User: The target is ribosome maturation factor RimP from Treponema.

Target sequence: MEFILKKDIPYFSDCEPLVENSGFKLVDLNVFKRQDSWQVKAVIKGEKGVSVKDCASIHRILQARLEAILSSQDVVMEVSSPGINRVIKRSTELFAFKGEQAEIWDSAITEWRRGILKEVTEKNVTLTVNDTDIVIPYENIKKARCNL

Starting minibinder: QRRRERRVFAVELSDEVTYAAVLNSGRGAFSAESLRRFAERFRRENQLSEKLYRQLVRKLAEQLEEYEQ

This is the structural model for those sequences.
């Protein structure tokens, strides 16, 4: 799992409020230029799941915003749900799964911890395992799985 | 340019868990190759079962067929 801050993800701060104002969480955002077009991949999450209608609504909102920011109408965009048993790629994704079951490979004990992701900060997470709160700093999180 | 419809493909796969995605082609066009690349990536990232992957491929092929008409 890569450690990253939300502020260091290109365009995340521009997109996150729009997704949240629509009632969803922005799990991840990737924006990069390939040849002559911008490539955008957004993953969104909702408490009651995410339908294709929800993805279409967010797609329209983000498309318009990013076309304006990038000064380009050649934006190839995908908006999708996170899928089950998601392998977490970047630490910022964990914010969207707060309050849900997670599995974390903790390098301090060389073991998987499974529990409820009680708290997520920019420095660590708190995982509740069998009613015990365990604080795990990001430097010890080698692998994580969410949306179990 | 704004009047030009953004062509979108939309998929929703349901078993016990729903997977959803909406994607466009930008100014380009959808092709069998671009959709195959999307499908293979989506399968890998979401760990789709073979059953769900076949559903995904079938739904994309149907939409591509309609798009090309």

Reply: All structures and binding effects discussed here are predicted by computation rather than measured in a laboratory.

User: In round one, would binder Val22 to Asn be a gain or a loss?

Reply: A predicted loss. Val22, on the binder's second strand, rests against target Cys55, Ala56 and His59 and pairs its backbone with Val79. With Asn, no reliable binding arrangement emerges, suggesting this patch prefers a nonpolar partner. The starting design remains the parent, the best so far, until a variant beats it.

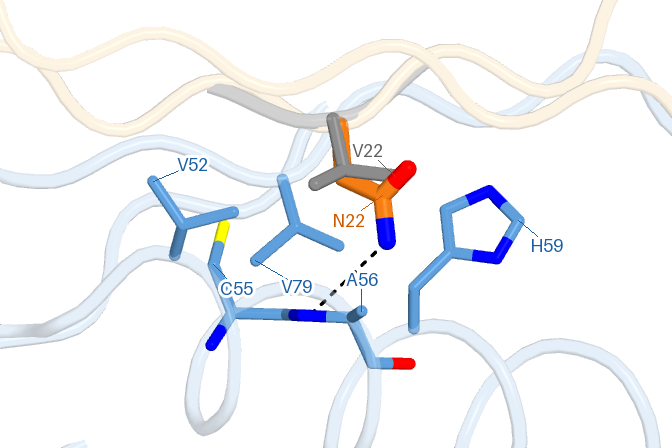
Val22 to Asn, with the old side chain gray, the new one orange, and target residues including Cys55, Ala56 and His59 blue. These views use one predicted model apiece and draw its polar contacts as dashes; a bond that most other predictions lack is treated as absent in the text.

User: Verdict on Ala20 to Arg?

Reply: Strongly detrimental, by prediction. Ala20, on the same strand, nestles against target Ser51 and Val52 and hydrogen-bonds to Ser81 through its backbone. The variant cannot be placed confidently, probably because Arg is too large for that space.

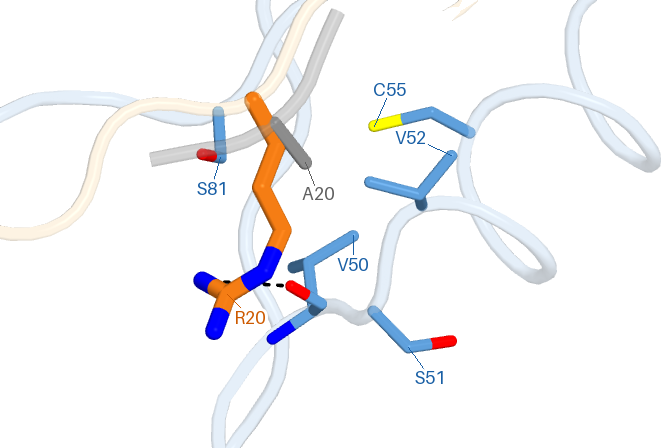
Ala20 to Arg beside target Ser51, Val52 and Ser81.

User: If the binder carried Glu45 to Trp, would binding get stronger?

Reply: No, it is expected to weaken. Glu45, in the binder's first helix, forms salt bridges with target Lys41 and Lys89. Trp lies against both lysines but cannot pair with their charges, which likely explains the cost.

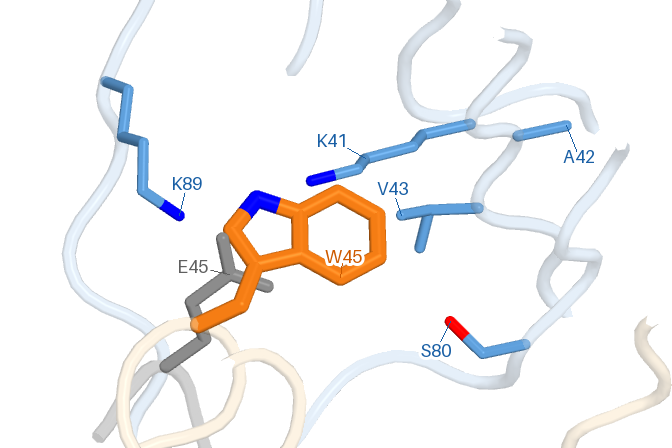
Glu45 to Trp with target Lys41 and Lys89.

User: Is Ala21 to Arg harmful or helpful?

Reply: Harmful, the predictions suggest. Binder Ala21 touches target Ser80, and with Arg the binding position becomes uncertain. A long, charged side chain may disturb the paired strands.

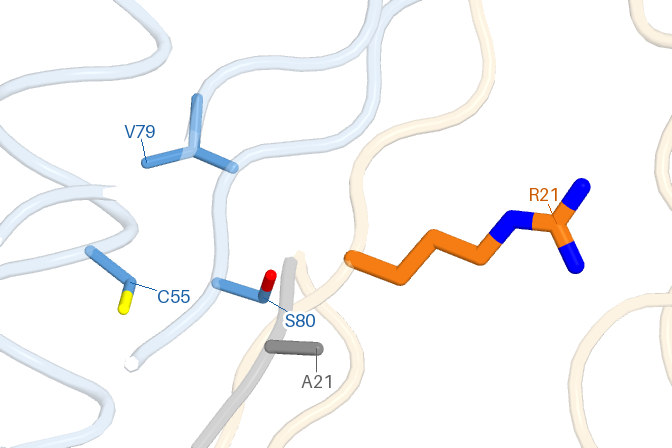
Ala21 to Arg, overlaid on the parent's pose, near target Cys55, Val79 and Ser80.

User: Summarise the binding consequence of Ala20 to Asn.

Reply: Greatly reduced predicted binding. The fit against target Ser51 and Val52 gives way to no dependable arrangement. Even a medium-sized polar residue seems too much for this spot.

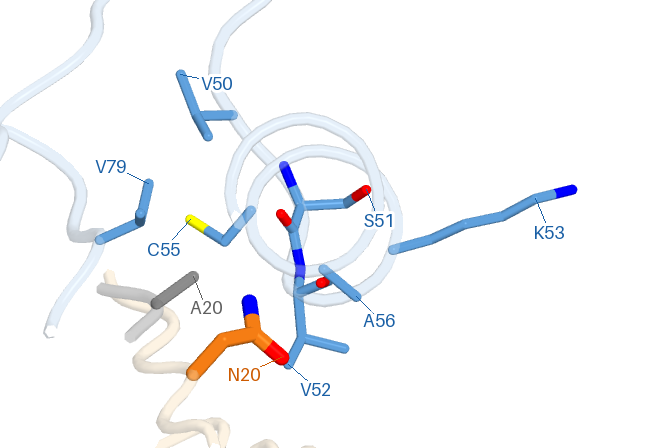
Ala20 to Asn, overlaid on the parent's pose, near target Val50, Ser51 and Val52.

User: Would Arg6 to Asn, Val22 to His and Arg41 to Lys together be a gain or a loss?

Reply: A computed loss. In the parent, Arg6 on the first strand forms a salt bridge with target Glu67, Arg41 on the first helix forms one with target Glu78, and Val22 covers the target's Cys55 patch. The variant's placement is unclear, and no single mutation can be blamed.

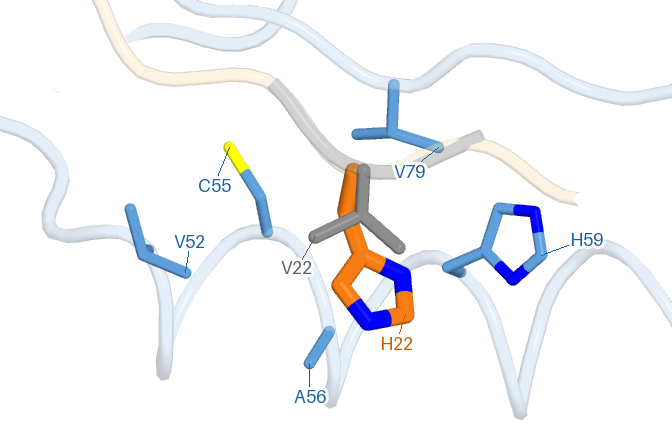
Val22 to His with target Cys55, Ala56 and His59.

User: Verdict on Ser25 to Phe, Arg27 to Leu and Arg41 to Asp?

Reply: Detrimental, as modelled. On the parent's second strand, Ser25 grazes target Val76 and Arg27 contacts target Asp74. The variant has no trustworthy pose. Removing two arginines near acidic target residues may hurt, but this round cannot separate the effects.

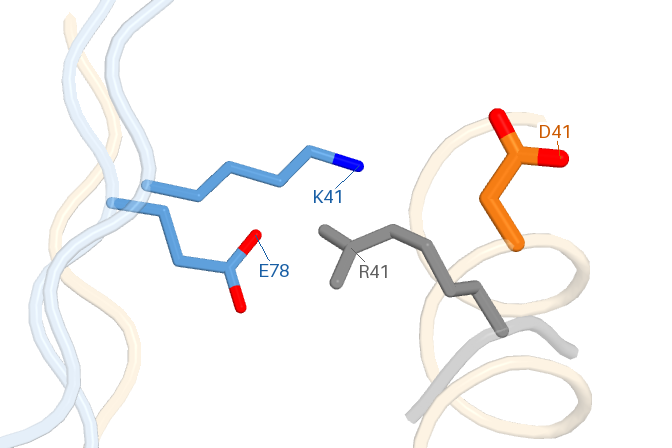
Arg41 to Asp with target Lys41 and Glu78.

User: With Arg41 to Asp alone, would binding get stronger?

Reply: No, it is predicted to weaken. Asp trades the salt bridge with target Glu78 for one with target Lys41, previously a like-charged neighbor. Binder Glu12, Arg27 and Gln47 also lose hydrogen bonds. The Glu78 pairing may be the more valuable one.

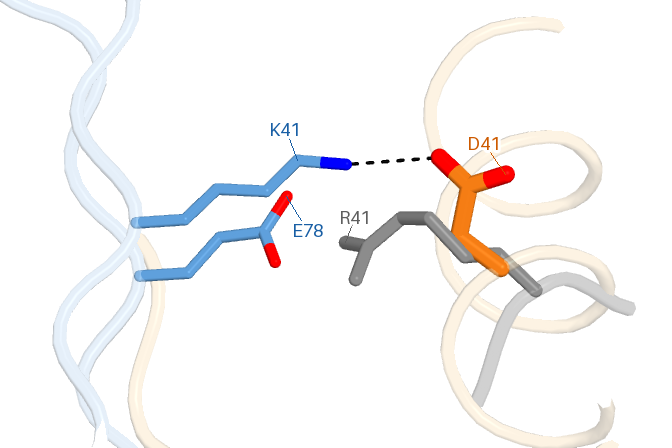
Arg41 to Asp on its own, near target Lys41 and Glu78.

User: Is Gly26 to Arg harmful or helpful?

Reply: Apparently harmful, by prediction. Gly26, on the binder's second strand, only brushes target Asp74, Val75 and Val76. Arg adds a salt bridge to target Asp74 and a hydrogen bond to Ser37. However, binder Glu12 leaves target Val52 and binder Ala21 leaves target Ser80, which may outweigh those additions.

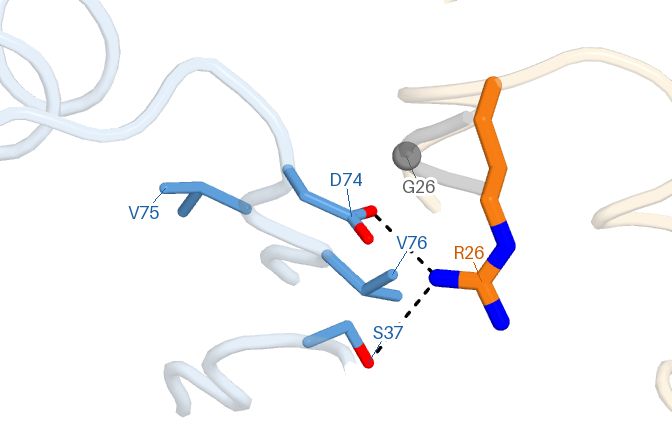
Gly26 to Arg with target Ser37 and Asp74.

User: Summarise the consequence of Tyr19 to Arg, Ala20 to Trp and Leu23 to Ala.

Reply: Sharply reduced binding is expected. The parent's Tyr19 lies on target Gly83 and Ile84, and its Leu23 on target Glu78. The variant finds no convincing fit. Crowding by Trp is plausible, though the other mutations may contribute.

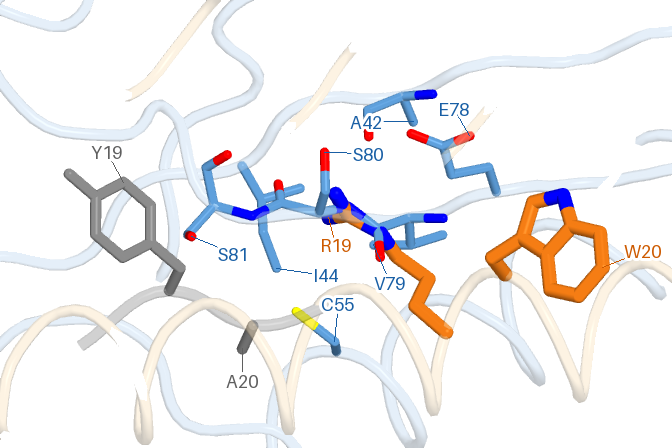
Ala20 to Trp and Tyr19 to Arg, overlaid on the parent's pose, near target Val79, Ser80 and Ser81.

User: Would Phe42 to Asn be a gain or a loss?

Reply: A modelled loss. Phe42, in the binder's first helix, lightly touches target Glu78 and Ser80, while Asn grazes only Glu78. Binder Arg6 and Gln47 lose contacts too, so the ring may help hold the binder in shape.

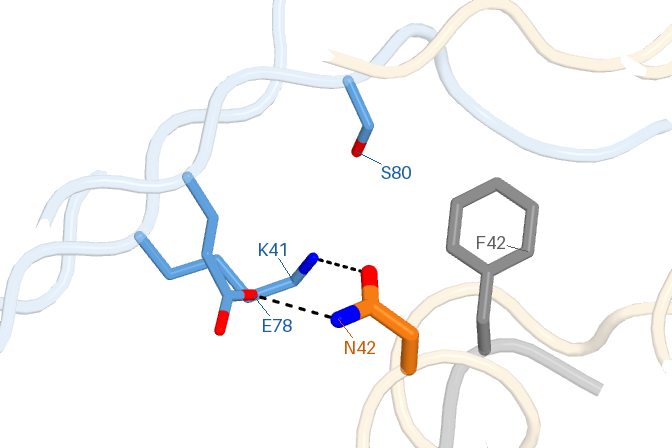
Phe42 to Asn with target Lys41, Glu78 and Ser80.

User: Verdict on Arg43 to Phe?

Reply: Strongly beneficial in the predictions, and this becomes the parent. Neither side chain at this first-helix position has steady contact with the target, so the contacts do not explain the gain.

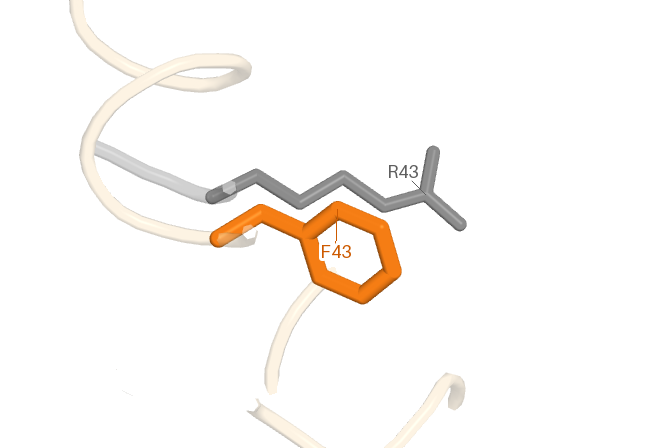
Arg43 to Phe, with no target residue close enough to draw.

User: If this parent carried Val8 to Ile, Thr18 to Ser and Ala20 to Phe, would binding get stronger?

Reply: No, predicted binding weakens greatly. Binder Ile8 newly reaches target His59 and Arg60, binder Ser18 hydrogen-bonds to target Ser81, and Phe20 presses against target Val50, Ser51, Val52 and Cys55. Yet position 20 loses its backbone-to-backbone bond with Ser81, and binder Ala21 and Leu23 lose their packing. The ring may pry the strands apart, though its effect is not isolated.

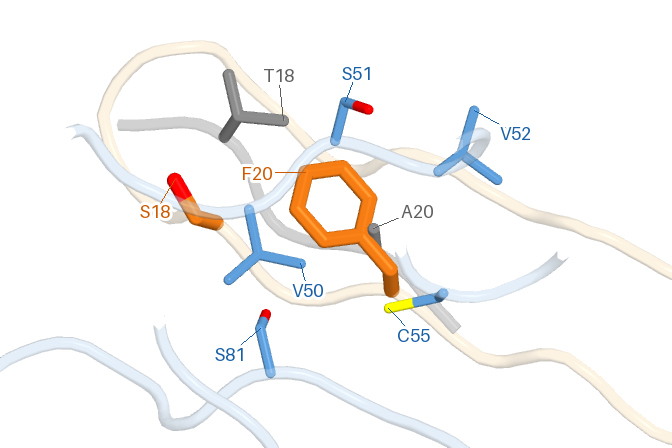
Ala20 to Phe and Thr18 to Ser with target Val50, Val52 and Ser81.

User: Is combining Ala20 to Phe, Asn24 to Ile and Lys51 to Ser harmful or helpful?

Reply: Helpful, as computed, and all three enter the parent. The binder shifts: Phe20 rests on target Gly83, away from alanine's old site, and binder Val22 leaves target Cys55 and Ala56. Ile24 meets target Val76, replacing Asn's hydrogen bonds to target Gln63, Val75 and Met77. Binder position 51, in the second helix, makes no steady contact either way. The shift may be what accommodates the ring, but no mutation earns the credit alone.

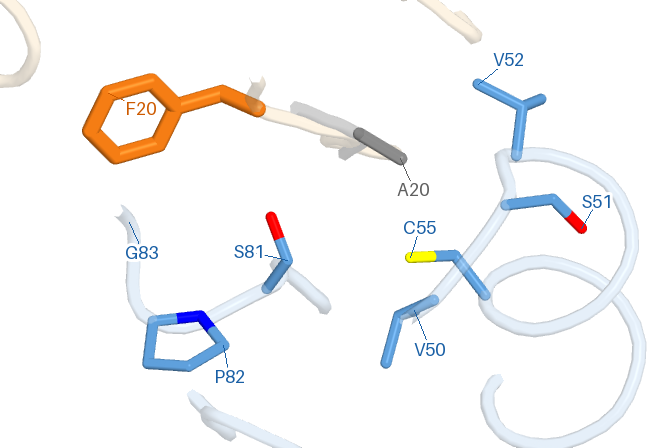
Ala20 to Phe with target Val52, Ser81 and Gly83.

User: Summarise the consequence of Ala39 to Ser.

Reply: Essentially unaltered predicted binding, so the parent stays. Neither residue at this first-helix position steadily touches the target, although binder Tyr19 loses a hydrogen bond to target Val50.

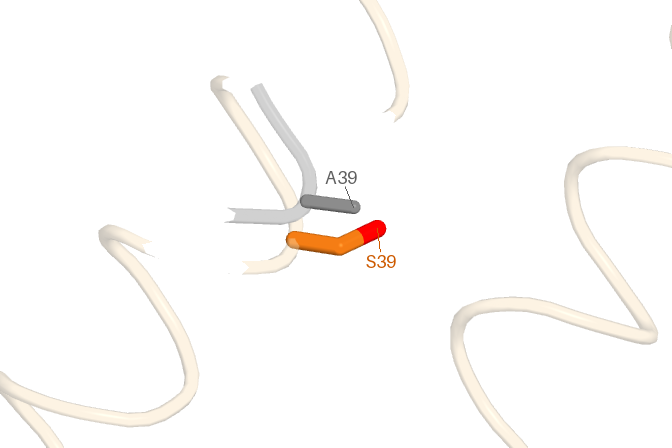
Ala39 to Ser, with no target residue near enough to show.

User: Would Ala10 to Trp, Glu12 to Leu and Val22 to Phe be a gain or a loss?

Reply: A large predicted loss. On the parent's first strand, Ala10 grazes target Val52 and Glu12 leans on it, while its Val22 now sits on target Ser80. The variant has no reliable placement, perhaps because of the combined bulk.

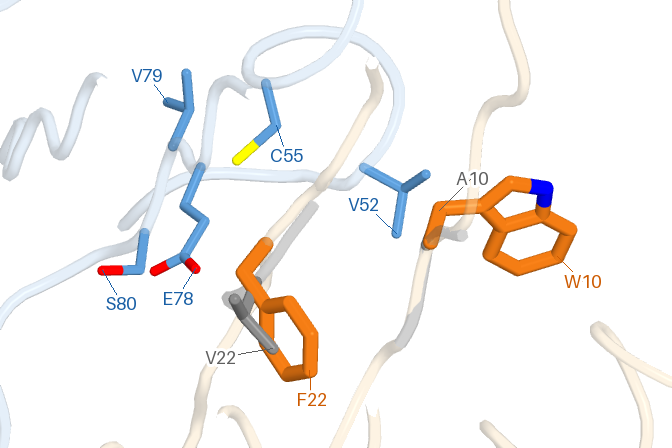
Val22 to Phe and Ala10 to Trp with target Val52, Cys55 and Ser80.

User: Verdict on Val22 to Glu?

Reply: Strongly detrimental, as modelled. Valine's contact with target Ser80 gives way to an uncertain pose. Glu favors strands less than Val does, and target Glu78 may repel it.

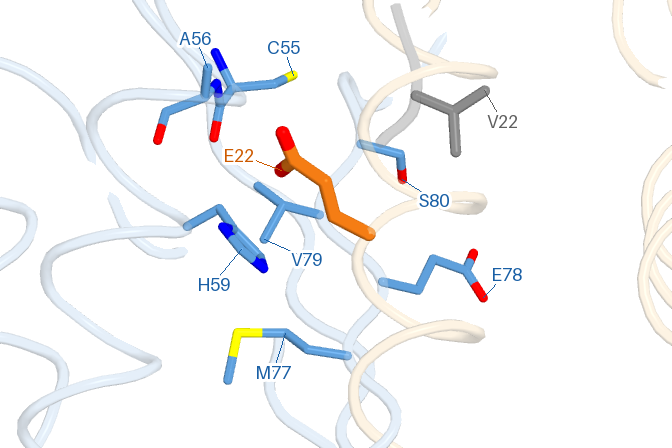
Val22 to Glu, overlaid on the parent's pose, near target Glu78, Val79 and Ser80.

User: If the binder carried Val17 to Glu, would binding get stronger?

Reply: Yes, it is predicted to strengthen, and the mutation is kept. Both side chains at this loop position only skim target Ile84, so the contacts leave the improvement unexplained.

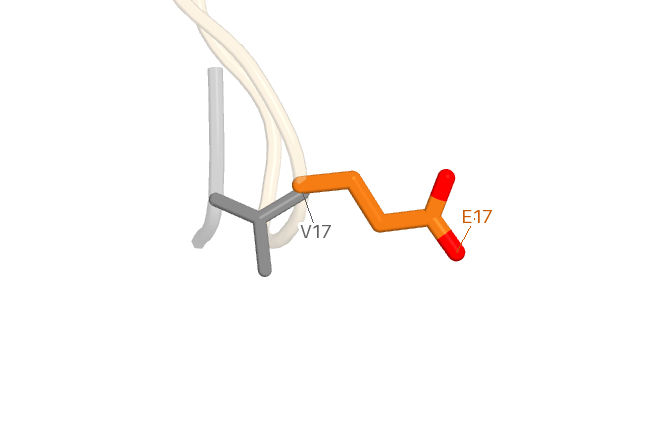
Val17 to Glu, with no target residue within drawing range.

User: Which design is best overall?

Reply: The one carrying Val17 to Glu, Ala20 to Phe, Asn24 to Ile, Arg43 to Phe and Lys51 to Ser. It is predicted to bind far better than the start, with a confidently modelled interface.

Final sequence: QRRRERRVFAVELSDEETYFAVLISGRGAFSAESLRRFAERFFRENQLSESLYRQLVRKLAEQLEEYEQ

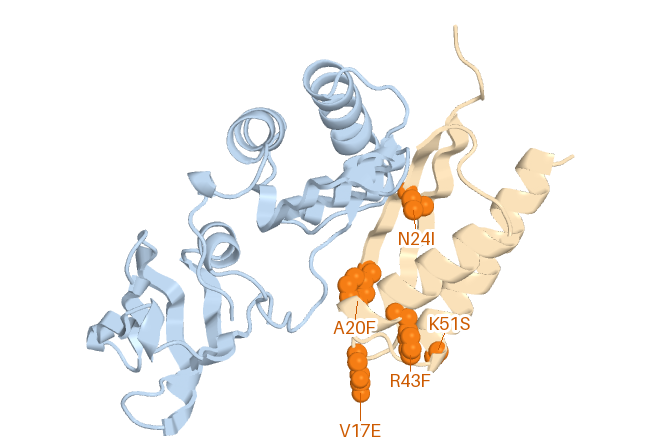
The final complex, with the target pale blue, the binder pale orange and side chains that differ from the start as orange spheres.

User: What does this target want from a binder?

Reply: The predictions favor a strand that pairs its backbone with target Met77, Val79 and Ser81. Binder Ser25, Leu23 and Ala21 end up doing this, each one position along from the residue that does it at the start. Both arrangements put alanine against target Ser51 and Val52, and a branched nonpolar side chain against target Cys55, Ala56 and His59. These preferences therefore seem to belong to the target's sites, whichever binder position fills them.

On the strand's other face, nonpolar Phe20, Val22 and Ile24 cover target Gly83, Ser80 and Val76. Around it, binder Arg6, Arg41 and Glu45 pair with the opposite charges of target Glu67, Glu78 and Lys41. The predictions also favor binder Phe42, Phe43 and Glu17, though the last two have little or no target contact.

They disfavor larger residues in the alanine site, polar or charged replacements for binder Val22, and new contacts that come at the expense of existing salt bridges or strand pairing.